The starting design is an antibody Fv that sits against a largely helical surface of a putative flap endonuclease-1-like 5' DNA nuclease from Xanthomonadaceae.

Target sequence: MPFATHERERLLAAHGVGPTVIARLEQIGYHTFADLAQATPADINAQIAAMLGTTCWRNSPQARTAIANAIAVAQAQSPNTSSKKSSIIR

Starting Fv: VH: EVQLVQSGAEVKKPGASVKVSCKASGYTFTTYVIHWVRQAPGQGLEWIGYINPKNGYTTYRRKFQGRVTMTADTSTSTVYMELSSLRSEDTAVYYCARVASSDDDDARSYWGQGTLVTVSS VL: DVQVTQSPSSLSASVGDRVTITCRSSQSVKDIFGTDFLSWYLHKPGKAPQLLIYEASNRASGVPDRFSGSGSGTDFTLTISSLQPEDFATYYCQQLHYPPYTFGQGTKVEIK

In silico complex, binder last:
């Protein structure tokens, strides 16, 4: 199940977050900002690495940055996080 | 040590269901996805799908969609694969597997011993 | 779906022979970090598959030096430099770039 169109558009705007990063999140079961906002970055990187049998998704600074930025986008726009982040959404 | 131990062999009639268990030990169960792979007699390896035990998320190969259900029980560190509407073509050895990363000098995959499911009338 | 095709389907060889098996995927299996998600397995009847090579060219733990993997993108090769008696088995490649994580159809290596 993919992210909703508006969520996908927000994710694509984040540095390091492209179609492949979004696909990896979906492949391990993250399909909404509500779910993604609750995630620990290291856990996501570990799960993607374990799914693919690779070290690069766990250890790469690029992979770590991409996942951290994706989570930050979800946290900024989650209804249960903080109202001080709502002004970023346009 | 990492181990995946599967339930025993099953004999089923066409139209029935089978539920194969895969008990994991020796690692943090929720950190790794579990794949299911089968091999029918005289055939190659066939990927069925995987489950993420952390959140219960599953992905199935299209030919199994609607007939396969994978679940995880974190309290017992066990993954289950249930295949319904069995046909003779489903006769195979079914494996669960953890495709391991190379992070910890442990560049291996871990496989269950296999579960033979025989579908015969 | 990414299709993966092995060649040959079977071969006969003697102990000490150099054996080469190829694997071609219908799409690149290279991820955004430049890593090719292509694995090689050895499978013998009655046993679980054994990982030989991951990420196209890395030997798994405990795998002898005679096994090597090469290739990139869509074309991959498993080489056994000097075939041993325990190497008579069926070999599979598998792509792990995008689901479904398809296997090649297998290559049976038989004693001549």
């Amino acid at each position: 199940m993919p992210f909703a169109t508006h969520e996908r558009e927000r994710l694509l705007a984040a540095h390091g977050v492209g179609p492949t990063v979004i696909a990896r999140l979906e492949q391990i079961g993250y399909h909404t900002f509500a779910d993604l906002a609750q995630a620990t970055p290291a856990d996501i990187n570990a799960q993607i690495a374990a799914m693919l049998g690779t070290t690069c998704w766990r250890n790469s600074p690029q992979a770590r940055t991409a996942i951290a930025n994706a989570i930050a986008v979800a946290q900024a726009q989650s209804p249960n996080t903080s109202s001080k982040k709502s002004s970023i959404i346009r | 040590e990492v181990q995946l131990v599967q339930s025993g062999a099953e004999v089923k009639k066409p139209g029935a269901s089978v539920k194969v268990s895969c008990k994991a030990s020796g690692y943090t169960f929720t950190t790794y996805v579990i794949h299911w792979v089968r091999q029918a007699p005289g055939q190659g390896l066939e990927w069925i799908g995987y489950i993420n035990p952390k959140n219960g998320y599953t992905t199935y190969r299209r030919k199994f969609q609607g007939r396969v259900t994978m679940t995880a029980d974190t309290s017992t560190s066990t993954v289950y694969m249930e295949l319904s509407s069995l046909r003779s073509e489903d006769t195979a050895v079914y494996y669960c597997a953890r495709v391991a990363s190379s992070d910890d000098d442990d560049a291996r995959s871990y496989w269950g011993q296999g579960t033979l499911v025989t579908v015969s009338s | 779906d990414v299709q993966v095709t092995q060649s040959p389907s079977s071969l006969s060889a003697s102990v000490g022979d150099r054996v080469t098996i190829t694997c071609r995927s219908s799409q690149s299996v290279k991820d955004i970090f430049g890593t090719d998600f292509l694995s090689w397995y050895l499978h013998k009847p009655g046993k679980a598959p054994q990982l030989l090579i991951y990420e196209a060219s890395n030997r798994a733990s405990g795998v002898p030096d005679r096994f090597s993997g090469s290739g990139s993108g869509t074309d991959f090769t498993l080489t056994i430099s000097s075939l041993q008696p325990e190497d008579f088995a069926t070999y599979y490649c598998q792509q792990l770039h995008y689901p479904p994580y398809t296997f090649g159809q297998g290559t049976k290596v038989e004693i001549k």

Every structure here is predicted, and every binding outcome is computed from those structures rather than measured. HC and LC mark the binder's heavy and light chains, each numbered sequentially.

HC CDR1 lies over target Ala50 and Met51, while HC CDR2 hydrogen-bonds to the target backbone from Glu26 to Ile28. HC Lys54 and Asp103 form salt bridges with target Asp43 and Arg58, respectively. LC CDR1 gathers around target Trp57, with LC Asp31 pairing with target Arg24. LC Glu55 hydrogen-bonds to the target's Thr54 and Thr55, and LC CDR3 reaches target Arg24, Gln27, Met51 and Leu52. This design is the first baseline.

Introducing LC Phe37Gln sharply lowers the predicted affinity for the target. In the baseline, this CDR1 ring rests against target Leu52, Thr54, Cys56 and Trp57. The variant cannot be placed reliably on the target, so its contacts are unknown, but a polar amide probably makes a poor partner for this mostly nonpolar patch. The mutation is dropped.

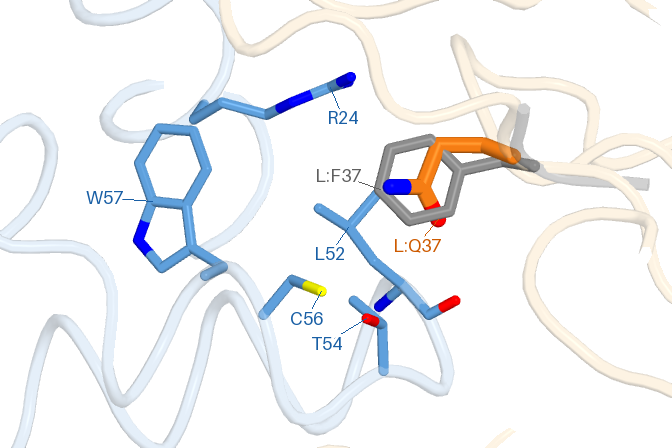
LC Phe37Gln is shown with the old side chain in gray, the new one in orange, and target residues including Leu52, Thr54, Cys56 and Trp57 in blue. In every panel, a dashed line is a polar contact in that particular model; a bond that most other predictions lack is treated as absent in the text.

The HC Val99Asp/LC Tyr98Lys variant is predicted to perform far worse than the baseline. Both positions lie in CDR3 loops, where HC Val99 grazes target Ala50 and Gly53 and LC Tyr98 leans on target Gln27. No dependable model of the new complex emerges. A carboxylate may be costly to bury beside those small, uncharged residues, or the lysine may be a poor substitute for the ring; the pair leaves this unresolved, and neither is kept.

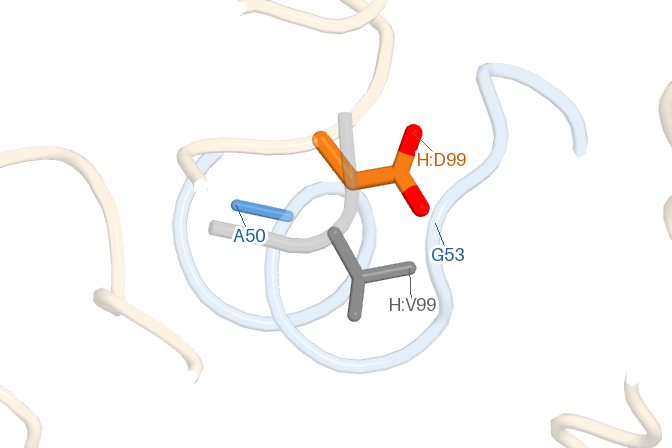
HC Val99Asp is shown beside target Ala50 and Gly53.

LC Ile32Val/Glu55Leu greatly weakens predicted binding. In the baseline, LC Ile32 in CDR1 touches target Thr20, and LC Glu55 in CDR2 hydrogen-bonds to target Thr54 and the backbone of Thr55. The variant's placement is uncertain. A leucine side chain cannot make those bonds, which is a plausible cause, although the shorter valine could contribute too. The baseline stays.

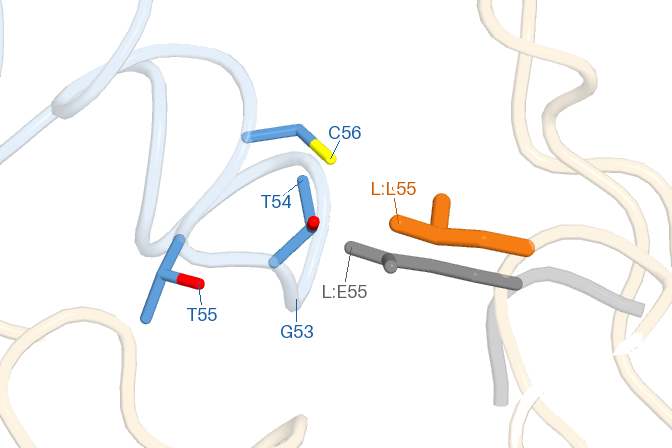
LC Glu55Leu appears with target Gly53, Thr54, Thr55 and Cys56.

For the LC Asp31Gln/Phe33Leu variant, the computed affinity declines. LC Asp31 normally pairs with target Arg24 and hydrogen-bonds to Trp57, while LC Phe33 covers target Trp57, Gln62 and Ala63. Without a trustworthy pose for the variant, we can only infer that removing the charge, the aromatic surface or both loosens the hold of CDR1. Neither mutation is retained.

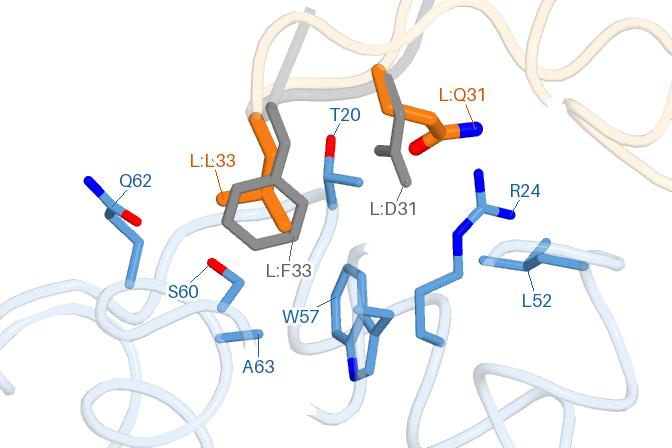
LC Asp31Gln/Phe33Leu is drawn among target residues including Arg24, Trp57, Gln62 and Ala63.

The LC Leu96Thr variant's engagement with the target is predicted to intensify greatly. The CDR3 leucine only brushes target Met51 and Leu52, whereas threonine sits against Leu52 and hydrogen-bonds to its backbone. The heavy chain gains as well: HC Val33 meets target Ala50, HC His35 bonds to that alanine's backbone, and HC Val99 settles on target Gly53, although LC Pro99 eases off target Gln27. The smaller, hydroxyl-bearing side chain seems to let this stretch of target seat more closely between the chains. This becomes the baseline.

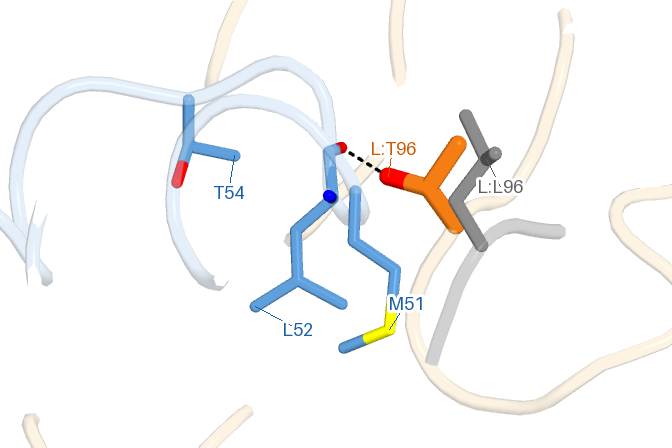
LC Leu96Thr is shown with target Met51, Leu52 and Thr54.

Introducing LC Phe37Leu raises the predicted affinity. Leucine keeps the ring's contacts with target Leu52 and Thr54 but gives up Cys56 and Trp57. Meanwhile LC Phe33 picks up target Cys56, HC Asp105 bonds to target Asn59, and LC His97 loses its side-chain bond to target Arg24. Read alongside the glutamine variant, this suggests that the position needs hydrophobic character but can do without a ring. The mutation joins LC Leu96Thr in the baseline.

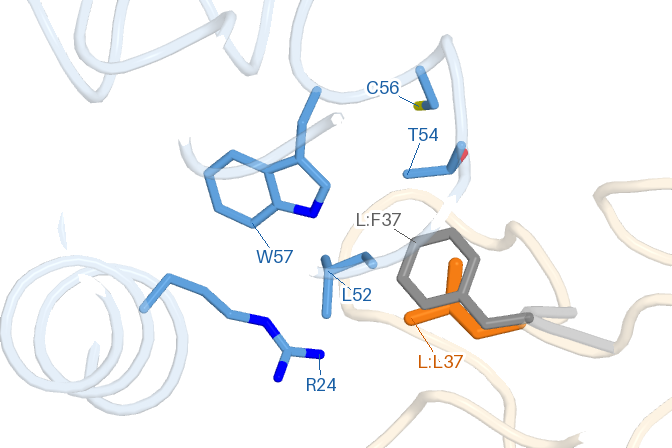
LC Phe37Leu appears with target Arg24, Leu52, Thr54, Cys56 and Trp57.

The HC Tyr32Phe variant is modelled as performing about on par with the baseline. Either ring at this CDR1 position lies against target Ala50, but only tyrosine hydrogen-bonds to target Arg58. That bond apparently adds little, perhaps because water can satisfy the arginine just as well. The baseline keeps its tyrosine.

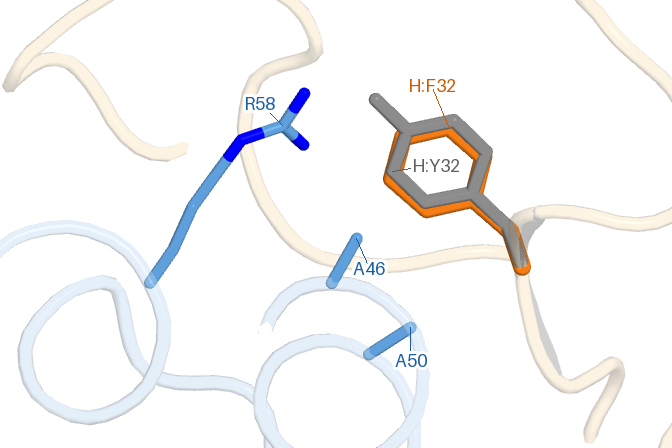
HC Tyr32Phe is shown near target Ala46, Ala50 and Arg58.

LC Phe33Tyr/Tyr98Asn improves predicted binding. LC Tyr33 covers the same target residues as the phenylalanine: Cys56, Trp57, Gln62 and Ala63. LC Tyr98 by now only skims target Thr20, Arg24 and Gln27, and the asparagine retains just a glancing contact with Arg24. The bond from HC Asp105 to target Asn59 disappears. These contacts do not explain the gain, and neither mutation can be credited alone. Both pass into the baseline.

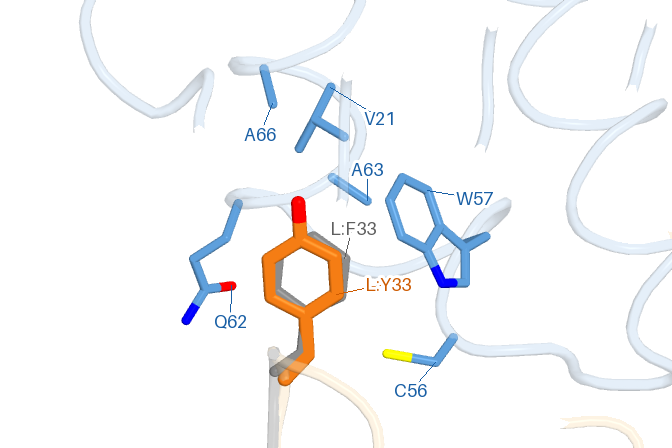
LC Phe33Tyr is drawn with target residues including Cys56, Trp57, Gln62 and Ala63.

For the LC Ile32Tyr variant, the expected affinity falls. Isoleucine touches both target Thr20 and Trp57; tyrosine keeps only Thr20, although neighboring LC Asp31 now presses against the tryptophan. A compact, branched side chain probably fits this spot better than a long, flat ring, and the isoleucine stays.

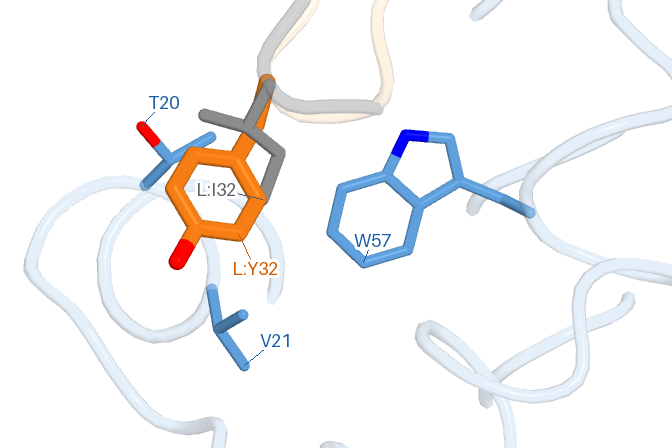
LC Ile32Tyr is shown beside target Thr20, Val21 and Trp57.

The LC Tyr101Met variant's engagement with the target is predicted to remain about steady. Methionine takes over the CDR3 tyrosine's contact with target Met51, suggesting that either kind of nonpolar surface will serve. LC Asn98 also gains hydrogen bonds to target Arg24 and Gln27, with no clear net benefit. The baseline is unchanged.

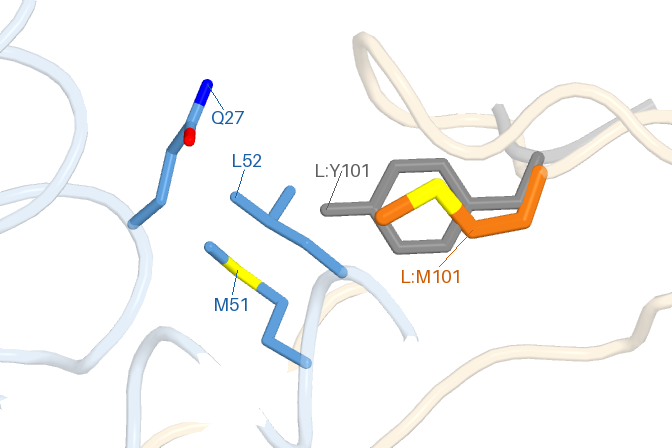
LC Tyr101Met appears with target Gln27, Met51 and Leu52.

Introducing HC Asp104Ser/LC Asp31Met lowers the computed affinity. HC position 104, in CDR3, makes no persistent target contact with either side chain. LC Met31 lies against target Cys56 and Trp57 but forfeits the salt bridge to Arg24 and the hydrogen bond to Trp57, and LC Tyr33 loses target Cys56. The lost polar contacts are the likelier cause, though an indirect HC effect cannot be excluded. Both mutations are set aside.

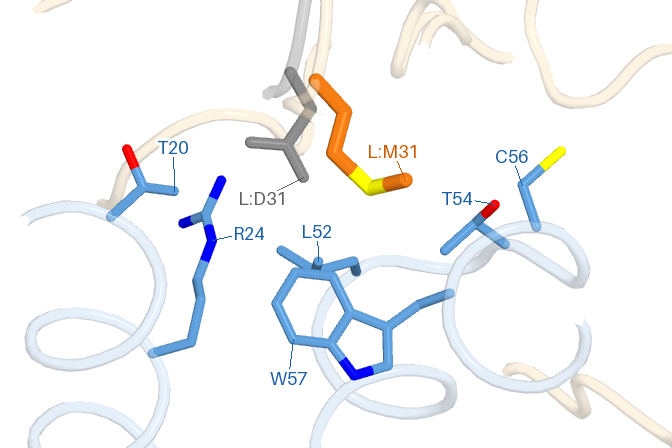
LC Asp31Met is drawn among target residues including Arg24, Cys56 and Trp57.

The LC Tyr54Asp variant is predicted to perform worse than the baseline. Although it is a framework residue, this tyrosine rests on target Thr55, while aspartate only grazes target Gly53, Thr54 and Thr55. The short, charged side chain presumably cannot replace the ring's packing surface, and it also puts another negative charge beside LC Glu55. Tyrosine is retained.

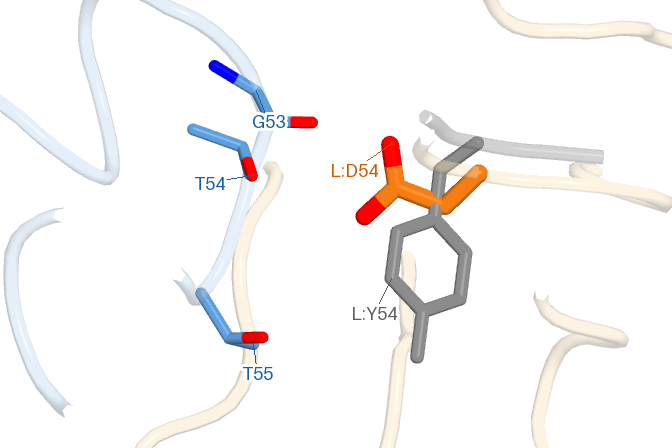
LC Tyr54Asp is shown with target Gly53, Thr54 and Thr55.

LC His97Tyr has no appreciable effect on predicted binding. This CDR3 residue hydrogen-bonds to target Arg24 through its own backbone both before and after, which probably explains why the side chain can be swapped. An added bond from LC Asn98 to target Gln27 makes no evident difference, and histidine remains in the baseline.

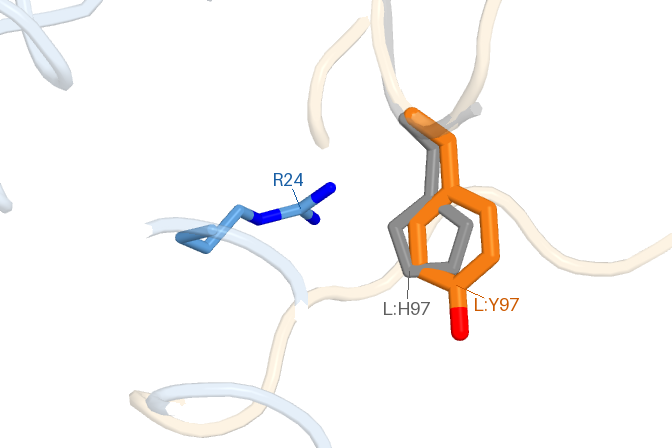
LC His97Tyr appears beside target Arg24.

For the LC Pro99Lys variant, the modelled affinity holds roughly steady. Proline and lysine alike make only marginal contact with target Gln27, so this CDR3 position seems too peripheral for the new charge to matter. The mutation is not carried forward.

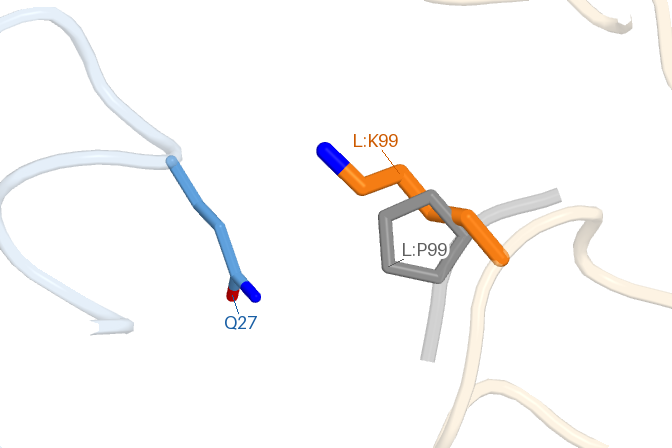
LC Pro99Lys is shown near target Gln27.

The LC Asp31Val variant's engagement with the target is expected to fade sharply. Valine scarcely reaches target Arg24 and makes neither the salt bridge to it nor the hydrogen bond to Trp57. LC Ile32 also loses target Trp57 and LC Tyr33 loses target Cys56, while a regained salt bridge between HC Lys54 and target Asp43 does not compensate. This single mutation supports what the glutamine and methionine pairs suggest, that the aspartate helps anchor LC CDR1. The baseline stands.

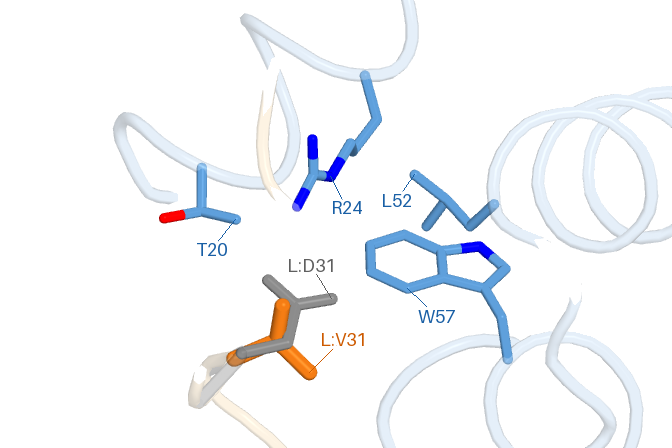
LC Asp31Val is drawn with target Thr20, Arg24, Leu52 and Trp57.

The best design overall carries LC Phe33Tyr/Phe37Leu/Leu96Thr/Tyr98Asn with an unchanged HC. Its interface is modelled with confidence, and it is predicted to bind far better than the starting Fv.

Final Fv: VH: EVQLVQSGAEVKKPGASVKVSCKASGYTFTTYVIHWVRQAPGQGLEWIGYINPKNGYTTYRRKFQGRVTMTADTSTSTVYMELSSLRSEDTAVYYCARVASSDDDDARSYWGQGTLVTVSS VL: DVQVTQSPSSLSASVGDRVTITCRSSQSVKDIYGTDLLSWYLHKPGKAPQLLIYEASNRASGVPDRFSGSGSGTDFTLTISSLQPEDFATYYCQQTHNPPYTFGQGTKVEIK

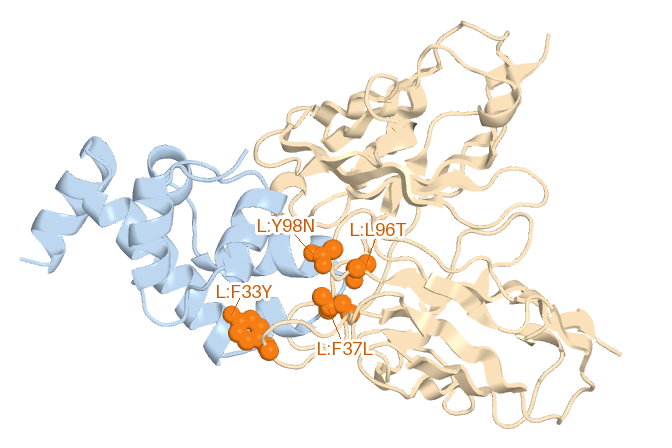
The whole final complex is shown with the target in pale blue, the binder in pale orange, and the side chains that differ from the start as orange spheres.

The predictions favor a binder that fits closely along the target from Ala50 to Trp57 while holding target Arg24. That means a small hydrogen-bonding residue, threonine, at LC 96 for the backbone of target Leu52, a moderate hydrophobe such as leucine at LC 37, and aspartate at LC 31 for target Arg24 and Trp57. Around these, they favor a branched isoleucine at LC 32, a tyrosine at LC 54 against target Thr55, and LC Tyr33 and Asn98 as a pair. The hydrogen bonds of LC Glu55 look worth preserving, though the evidence comes from a double mutation. HC CDR2's backbone bonds and the HC Asp103 salt bridge to target Arg58 also support the modelled interface, but are untested.

The changes to avoid are a polar amide at LC 37, loss of the carboxylate at LC 31, a bulky ring at LC 32, a short acid at LC 54 and, less certainly, an acid at HC 99. HC 32 and LC 97, 99 and 101 tolerate the substitutions tried, without a predicted gain.